Student: The target is a DUF5133 domain-containing protein from Streptomyces: MLMPNETVITDVLRSYRVQESRMLRDPSDPESRARFQDAAYTLCVLMGRRTPLEAARLAERHLAALRDREGHATTTGEDIVQEPARS

The starting binder is a nanobody: EVQLVESGGGLVQPGGSLRLSCAASGFDFSFYIMSWVRQAPGKGLEWVATILAFTGITYYVDSVKGRFTISRDNAKKSLYLQMNSLRAEDTAVYYCARMPGVNLAGLDFNAFDHRGQGTLVTVSS

How does it sit?

Tutor: Every structure and outcome here is computed rather than measured. Numbering is sequential along each chain, without an antibody scheme. The binder covers a mostly helical patch, surrounding target Tyr41 with its Ile33, Thr50, Leu52, Tyr59, Met99 and Phe109. Its CDR2 backbone at positions 53 to 55 hydrogen-bonds to target Asp38, and its Asp108 forms a salt bridge with target Arg50.

Student: Does the binder mutant Asn103→Gly gain or lose predicted affinity?

Tutor: Neither, so the starting design remains the running best. This CDR3 position makes no lasting target contact with either residue.

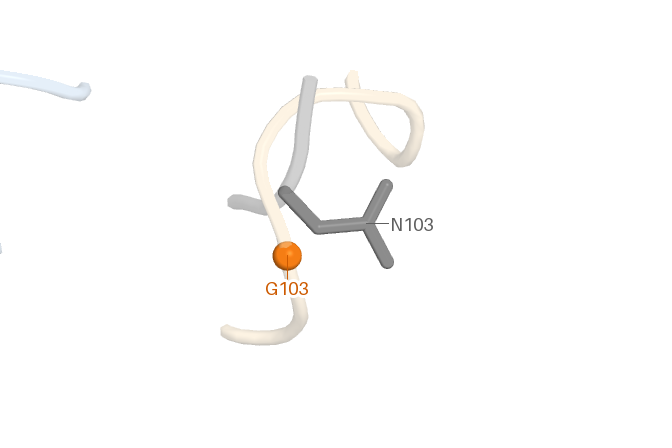
Asn103→Gly, with the old side chain gray and the new orange; target residues, blue in close-ups, are too distant to appear. Throughout, dashed lines are the polar contacts of just the one model drawn; only those that persist from model to model count as bonds in the text.

Student: Would Ile33→Val with Phe54→Trp impair recognition?

Tutor: Yes, predicted recognition suffers. In CDR1, the shorter Val33 keeps target Tyr41 but loses target Gln37. In CDR2, Trp54 adds packing against target Glu31 and Asp38. Either edit could be responsible.

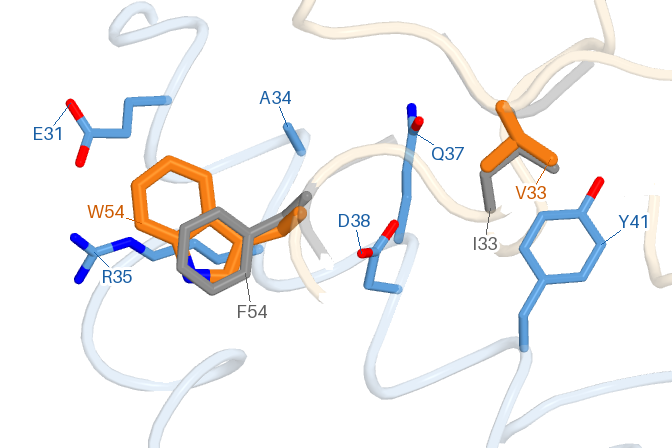
Ile33→Val and Phe54→Trp with target Glu31, Arg35, Gln37, Asp38 and Tyr41.

Student: Consider Val102→Gly. Does it raise, lower or preserve binding?

Tutor: It preserves predicted binding and is not kept. The pose shifts, and this CDR3 residue trades packing against target Phe36 and Gln37 for a graze of target Arg33, so that packing seems dispensable.

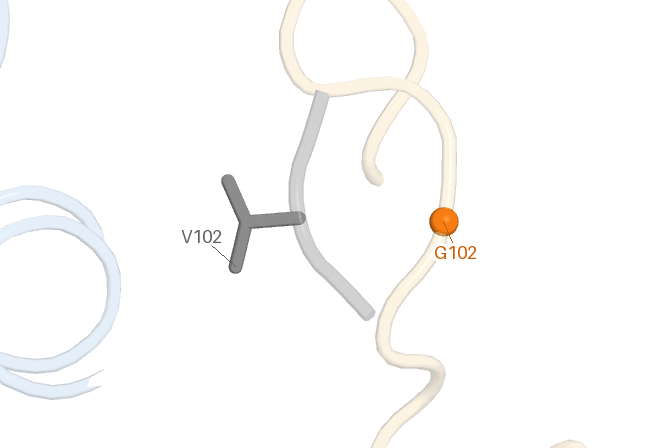
Val102→Gly, with the old binder laid onto the new pose and no target residue in range.

Student: Does Val102→Gly with Asn110→Gly gain or lose affinity?

Tutor: It gains predicted affinity and becomes the running best. Gly110 in CDR3 brushes target Arg50, where asparagine had no stable contact, and binder Tyr59 gains a hydrogen bond to target Thr42. Since Val102→Gly alone is neutral, Gly110 probably helps, perhaps by letting the loop settle.

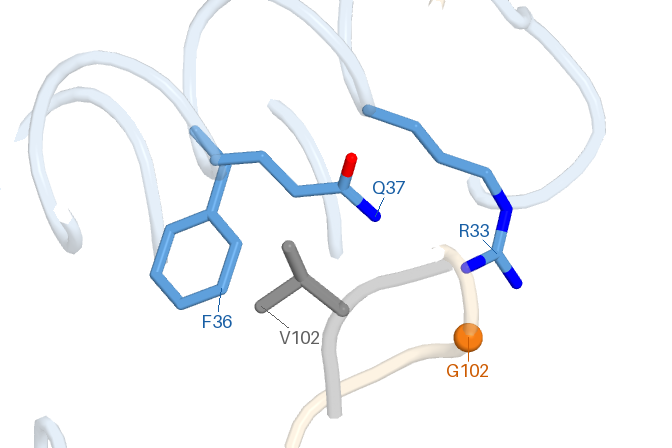
Val102→Gly with target Arg33, Phe36 and Gln37.

Student: The reversal Gly102→Val would impair recognition. True?

Tutor: Not true; modelled recognition holds steady, and the running best keeps Gly102. Valine regains target Phe36 and Gln37, while binder Leu104 loses that phenylalanine. This again points to Gly110 for the earlier gain.

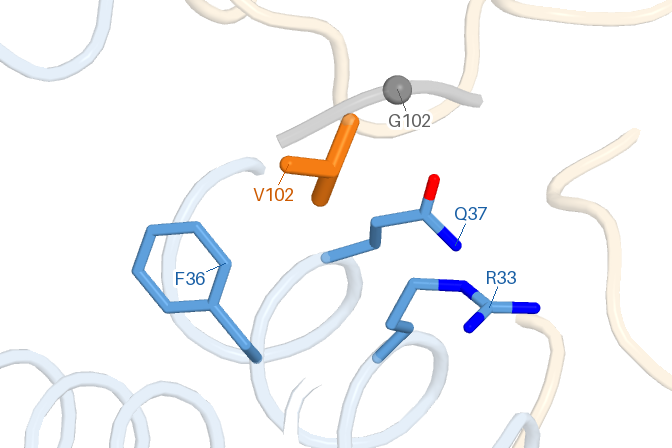
Gly102→Val with target Arg33, Phe36 and Gln37.

Student: What does Phe54→Arg with Gly102→Val do to binding?

Tutor: It raises predicted binding, and both edits carry forward. Where phenylalanine only packed against target Glu31, Arg54 forms a salt bridge, while keeping the backbone bond to target Asp38. Val102 rests against target Arg33, Phe36 and Gln37, but is neutral alone, so the charge pairing is the likelier cause.

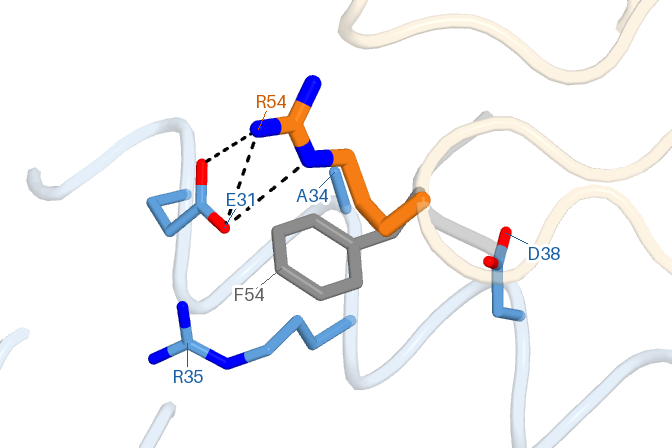
Phe54→Arg with target Glu31, Ala34, Arg35 and Asp38.

Student: Is affinity gained or lost with Tyr59→Asn and Gly106→Leu?

Tutor: Predicted affinity is lost. The small Asn59 hardly reaches target Tyr41 and Val45, and the hydrogen bond to target Thr42 disappears. Binder position 106 has no lasting contact either way, so I suspect the missing ring, though neither edit is isolated.

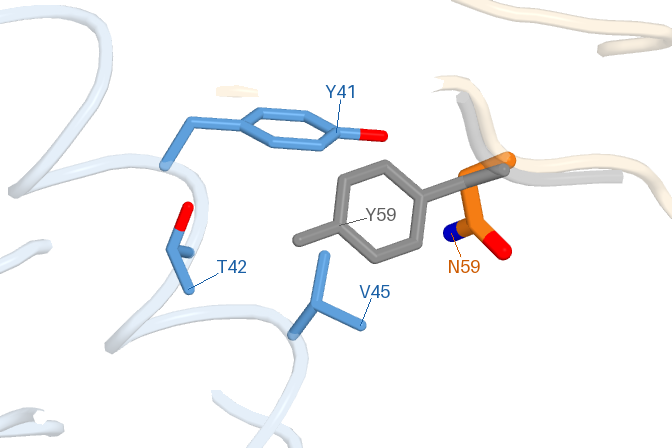
Tyr59→Asn with target Tyr41, Thr42 and Val45.

Student: Asp108→Gly would impair recognition. Is that so?

Tutor: No, predicted recognition stays level, and Asp108 remains. The salt bridge to target Arg50 goes, but the pose moves and binder Phe109 picks up target Val45, which may compensate.

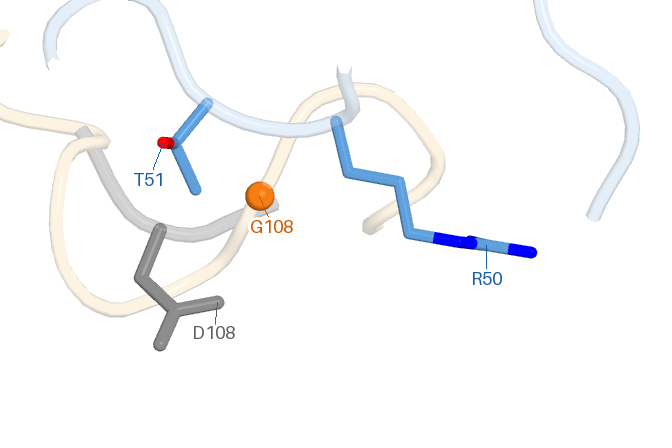
Asp108→Gly with target Arg50 and Thr51.

Student: Take Ile33→Phe. Does binding rise, fall or hold?

Tutor: Predicted binding falls sharply. Phe33 keeps target Gln37 and Tyr41 and adds target Asp38, but binder Thr50 and Tyr59 lose their hydrogen bonds to target Tyr41 and Thr42, respectively. The bulky ring probably crowds its neighbors.

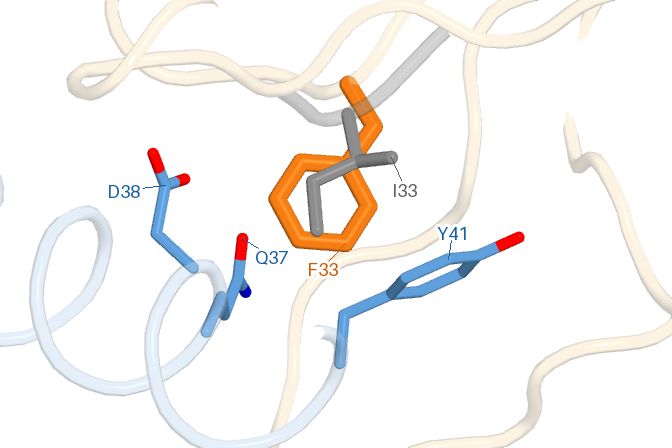
Ile33→Phe with target Gln37, Asp38 and Tyr41.

Student: Does Ala53→Asn with Met99→Val gain or lose affinity against the running best?

Tutor: It is predicted to lose affinity. Asn53 retains the backbone bond to target Asp38, and Val99 packs against target Tyr41, which methionine only skims in the running best. Binder Tyr59 loses its bond to target Thr42, but the contacts don't reveal which edit is responsible.

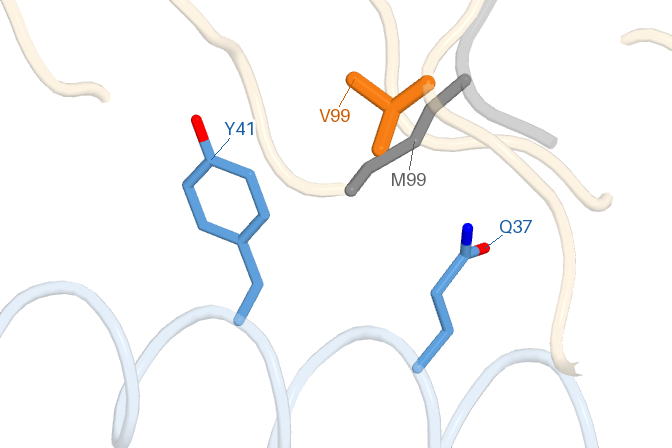
Met99→Val with target Gln37 and Tyr41.

Student: On the present running best, Asn103→Gly would impair recognition. True?

Tutor: Not true; predicted recognition improves, and the edit is kept. Gly103 gains only a faint contact with target Arg33, too little to explain the result. The same edit is neutral in the starting design, so backbone freedom here may help only alongside the intervening changes.

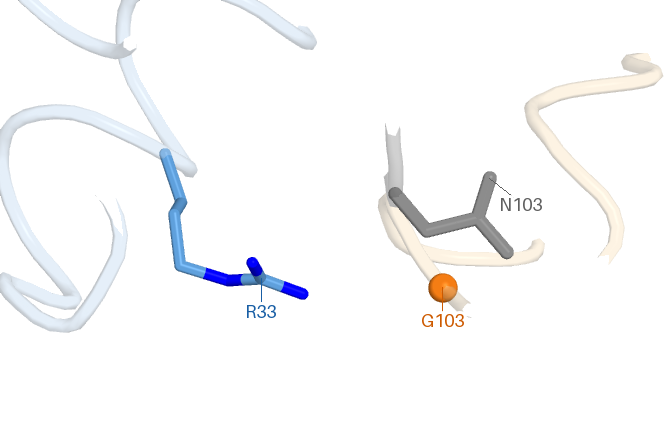
Asn103→Gly with target Arg33.

Student: Consider Gly101→Leu. Does it raise, lower or preserve binding?

Tutor: It lowers computed binding. Leucine, like glycine, only grazes target Gln37, while binder Val102 loses its packing against target Phe36 and Gln37. A side chain here may displace the loop.

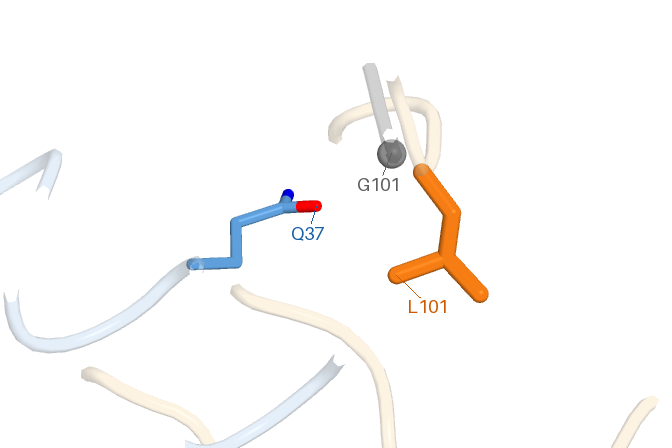
Gly101→Leu with target Gln37.

Student: Does Gly110→Asp bring a gain or a loss of affinity?

Tutor: A predicted loss, although a light touch on target Arg50 becomes a salt bridge. Binder Val102 loses a backbone hydrogen bond to target Gln37, and binder Asp108 leaves target Thr51. Glycine seems to suit this position better than asparagine or aspartate, suggesting that loop shape outweighs the added charge pair.

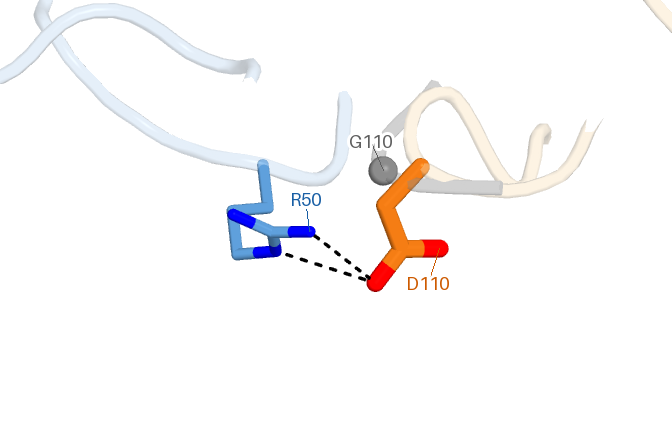
Gly110→Asp with target Arg50.

Student: Would Leu52→Tyr with Leu107→Gln impair recognition?

Tutor: Yes, severely, according to the prediction. Binder Leu52 had packed against target Asp38 and Tyr41, and binder Leu107 against target Gln37 and Pro52. Extra bulk at one or polarity at the other could spoil the fit, but the mutant has no reliable pose to interpret.

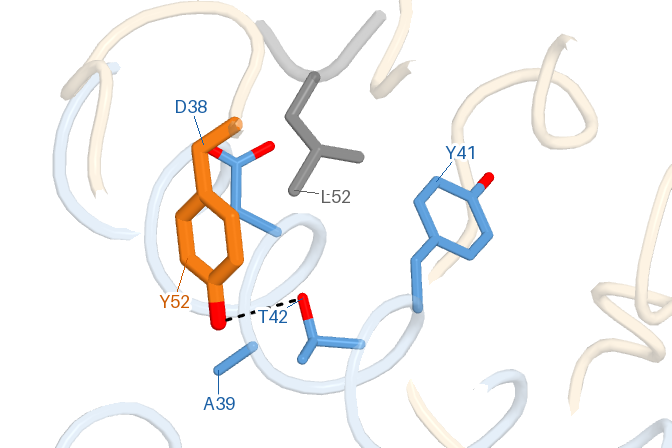
Leu52→Tyr with target Asp38, Ala39, Tyr41 and Thr42.

Student: How does binding respond to Ile33→Pro with Leu107→Val?

Tutor: Modelled binding drops steeply. Pro33 loses target Gln37, and Val107 exchanges target Gln37 and Pro52 for target Tyr41, Cys44 and a backbone bond to target Arg50. As with Ile33→Phe, binder Thr50 and Tyr59 lose their hydrogen bonds, though here either edit could be the cause.

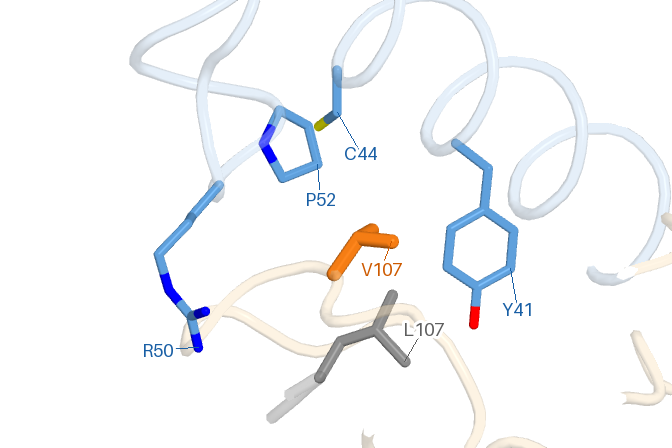
Leu107→Val, with the old binder laid onto the new pose, beside target Tyr41, Cys44, Arg50 and Pro52.

Student: Does Arg54→Gly with Phe109→Trp gain or lose affinity?

Tutor: It loses a great deal of predicted affinity, and the pose changes. Gly54 keeps the backbone bond to target Asp38 but gives up the salt bridge to target Glu31. The larger Trp109 holds target Tyr41 but loses target Ala40 and Cys44. Both edits may contribute.

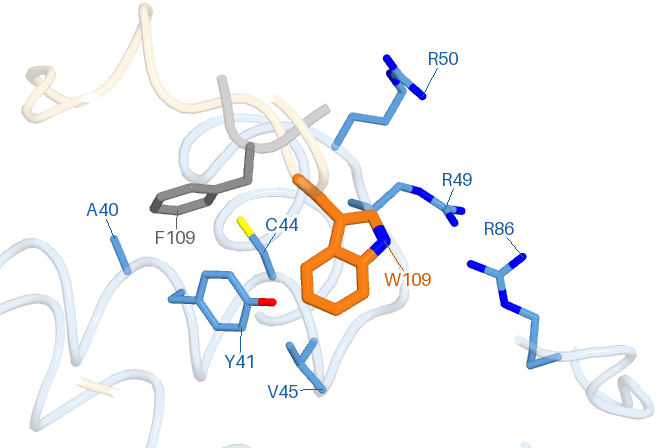
Phe109→Trp with target Ala40, Tyr41, Cys44, Val45 and Arg50.

Student: Arg54→Phe with Gly101→Met would impair recognition. True?

Tutor: True, and the predicted loss is large. Phe54 lies against target Glu31 but cannot pair with its charge. Met101 reaches target Arg33 and Ala34 in a shifted pose, while binder Val102 loses its backbone bond to target Arg33. Earlier mutants cast suspicion on both edits.

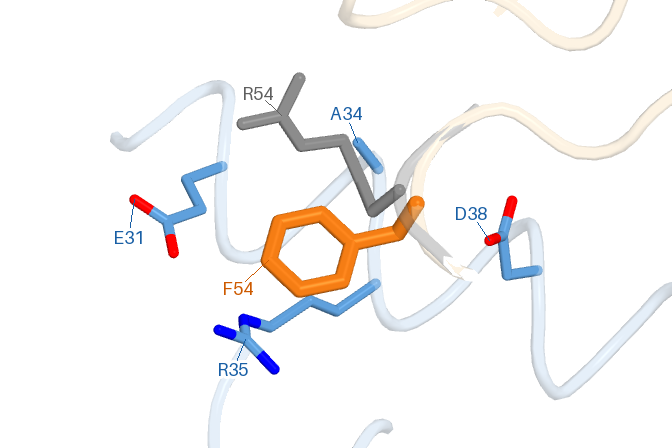
Arg54→Phe with target Glu31, Ala34, Arg35 and Asp38.

Student: Which design is best overall?

Tutor: The one carrying Phe54→Arg, Asn103→Gly and Asn110→Gly. It has a confidently modelled interface and is predicted to bind far better than the start: EVQLVESGGGLVQPGGSLRLSCAASGFDFSFYIMSWVRQAPGKGLEWVATILARTGITYYVDSVKGRFTISRDNAKKSLYLQMNSLRAEDTAVYYCARMPGVGLAGLDFGAFDHRGQGTLVTVSS

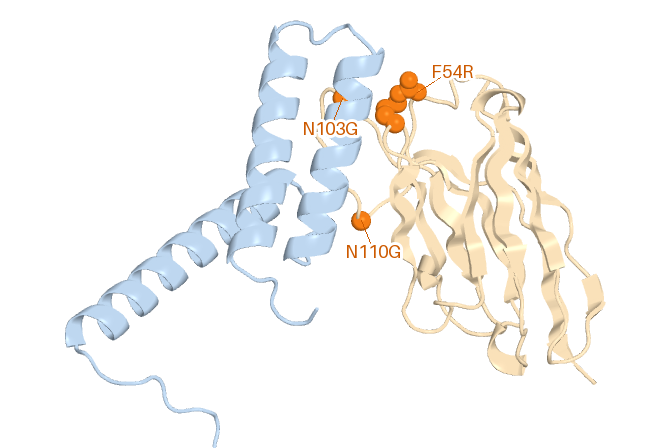
The final complex, with the target pale blue, the binder pale orange and side chains that differ from the start as orange spheres.

Student: What does this target want from a binder?

Tutor: The predictions favor snug hydrophobic packing around target Tyr41 from binder Ile33, Leu52, Tyr59 and Phe109, with binder Leu107 against target Pro52. They favor keeping the hydrogen bonds from the hydroxyl-bearing Thr50 and Tyr59 of the binder, and from its CDR2 backbone to target Asp38. They also favor arginine at binder position 54, facing target Glu31, and glycines at binder positions 101, 103 and 110, probably to let CDR3 fit. Binder Val102 and Asp108 each tolerate glycine.

They disfavor bulk at binder positions 33 and 101 and, less certainly because the edits come in pairs, shrinking binder Tyr59 or enlarging binder Leu52 or Phe109. Avoid adding a contact, even a salt bridge, at the expense of the surrounding hydrogen bonds and packing.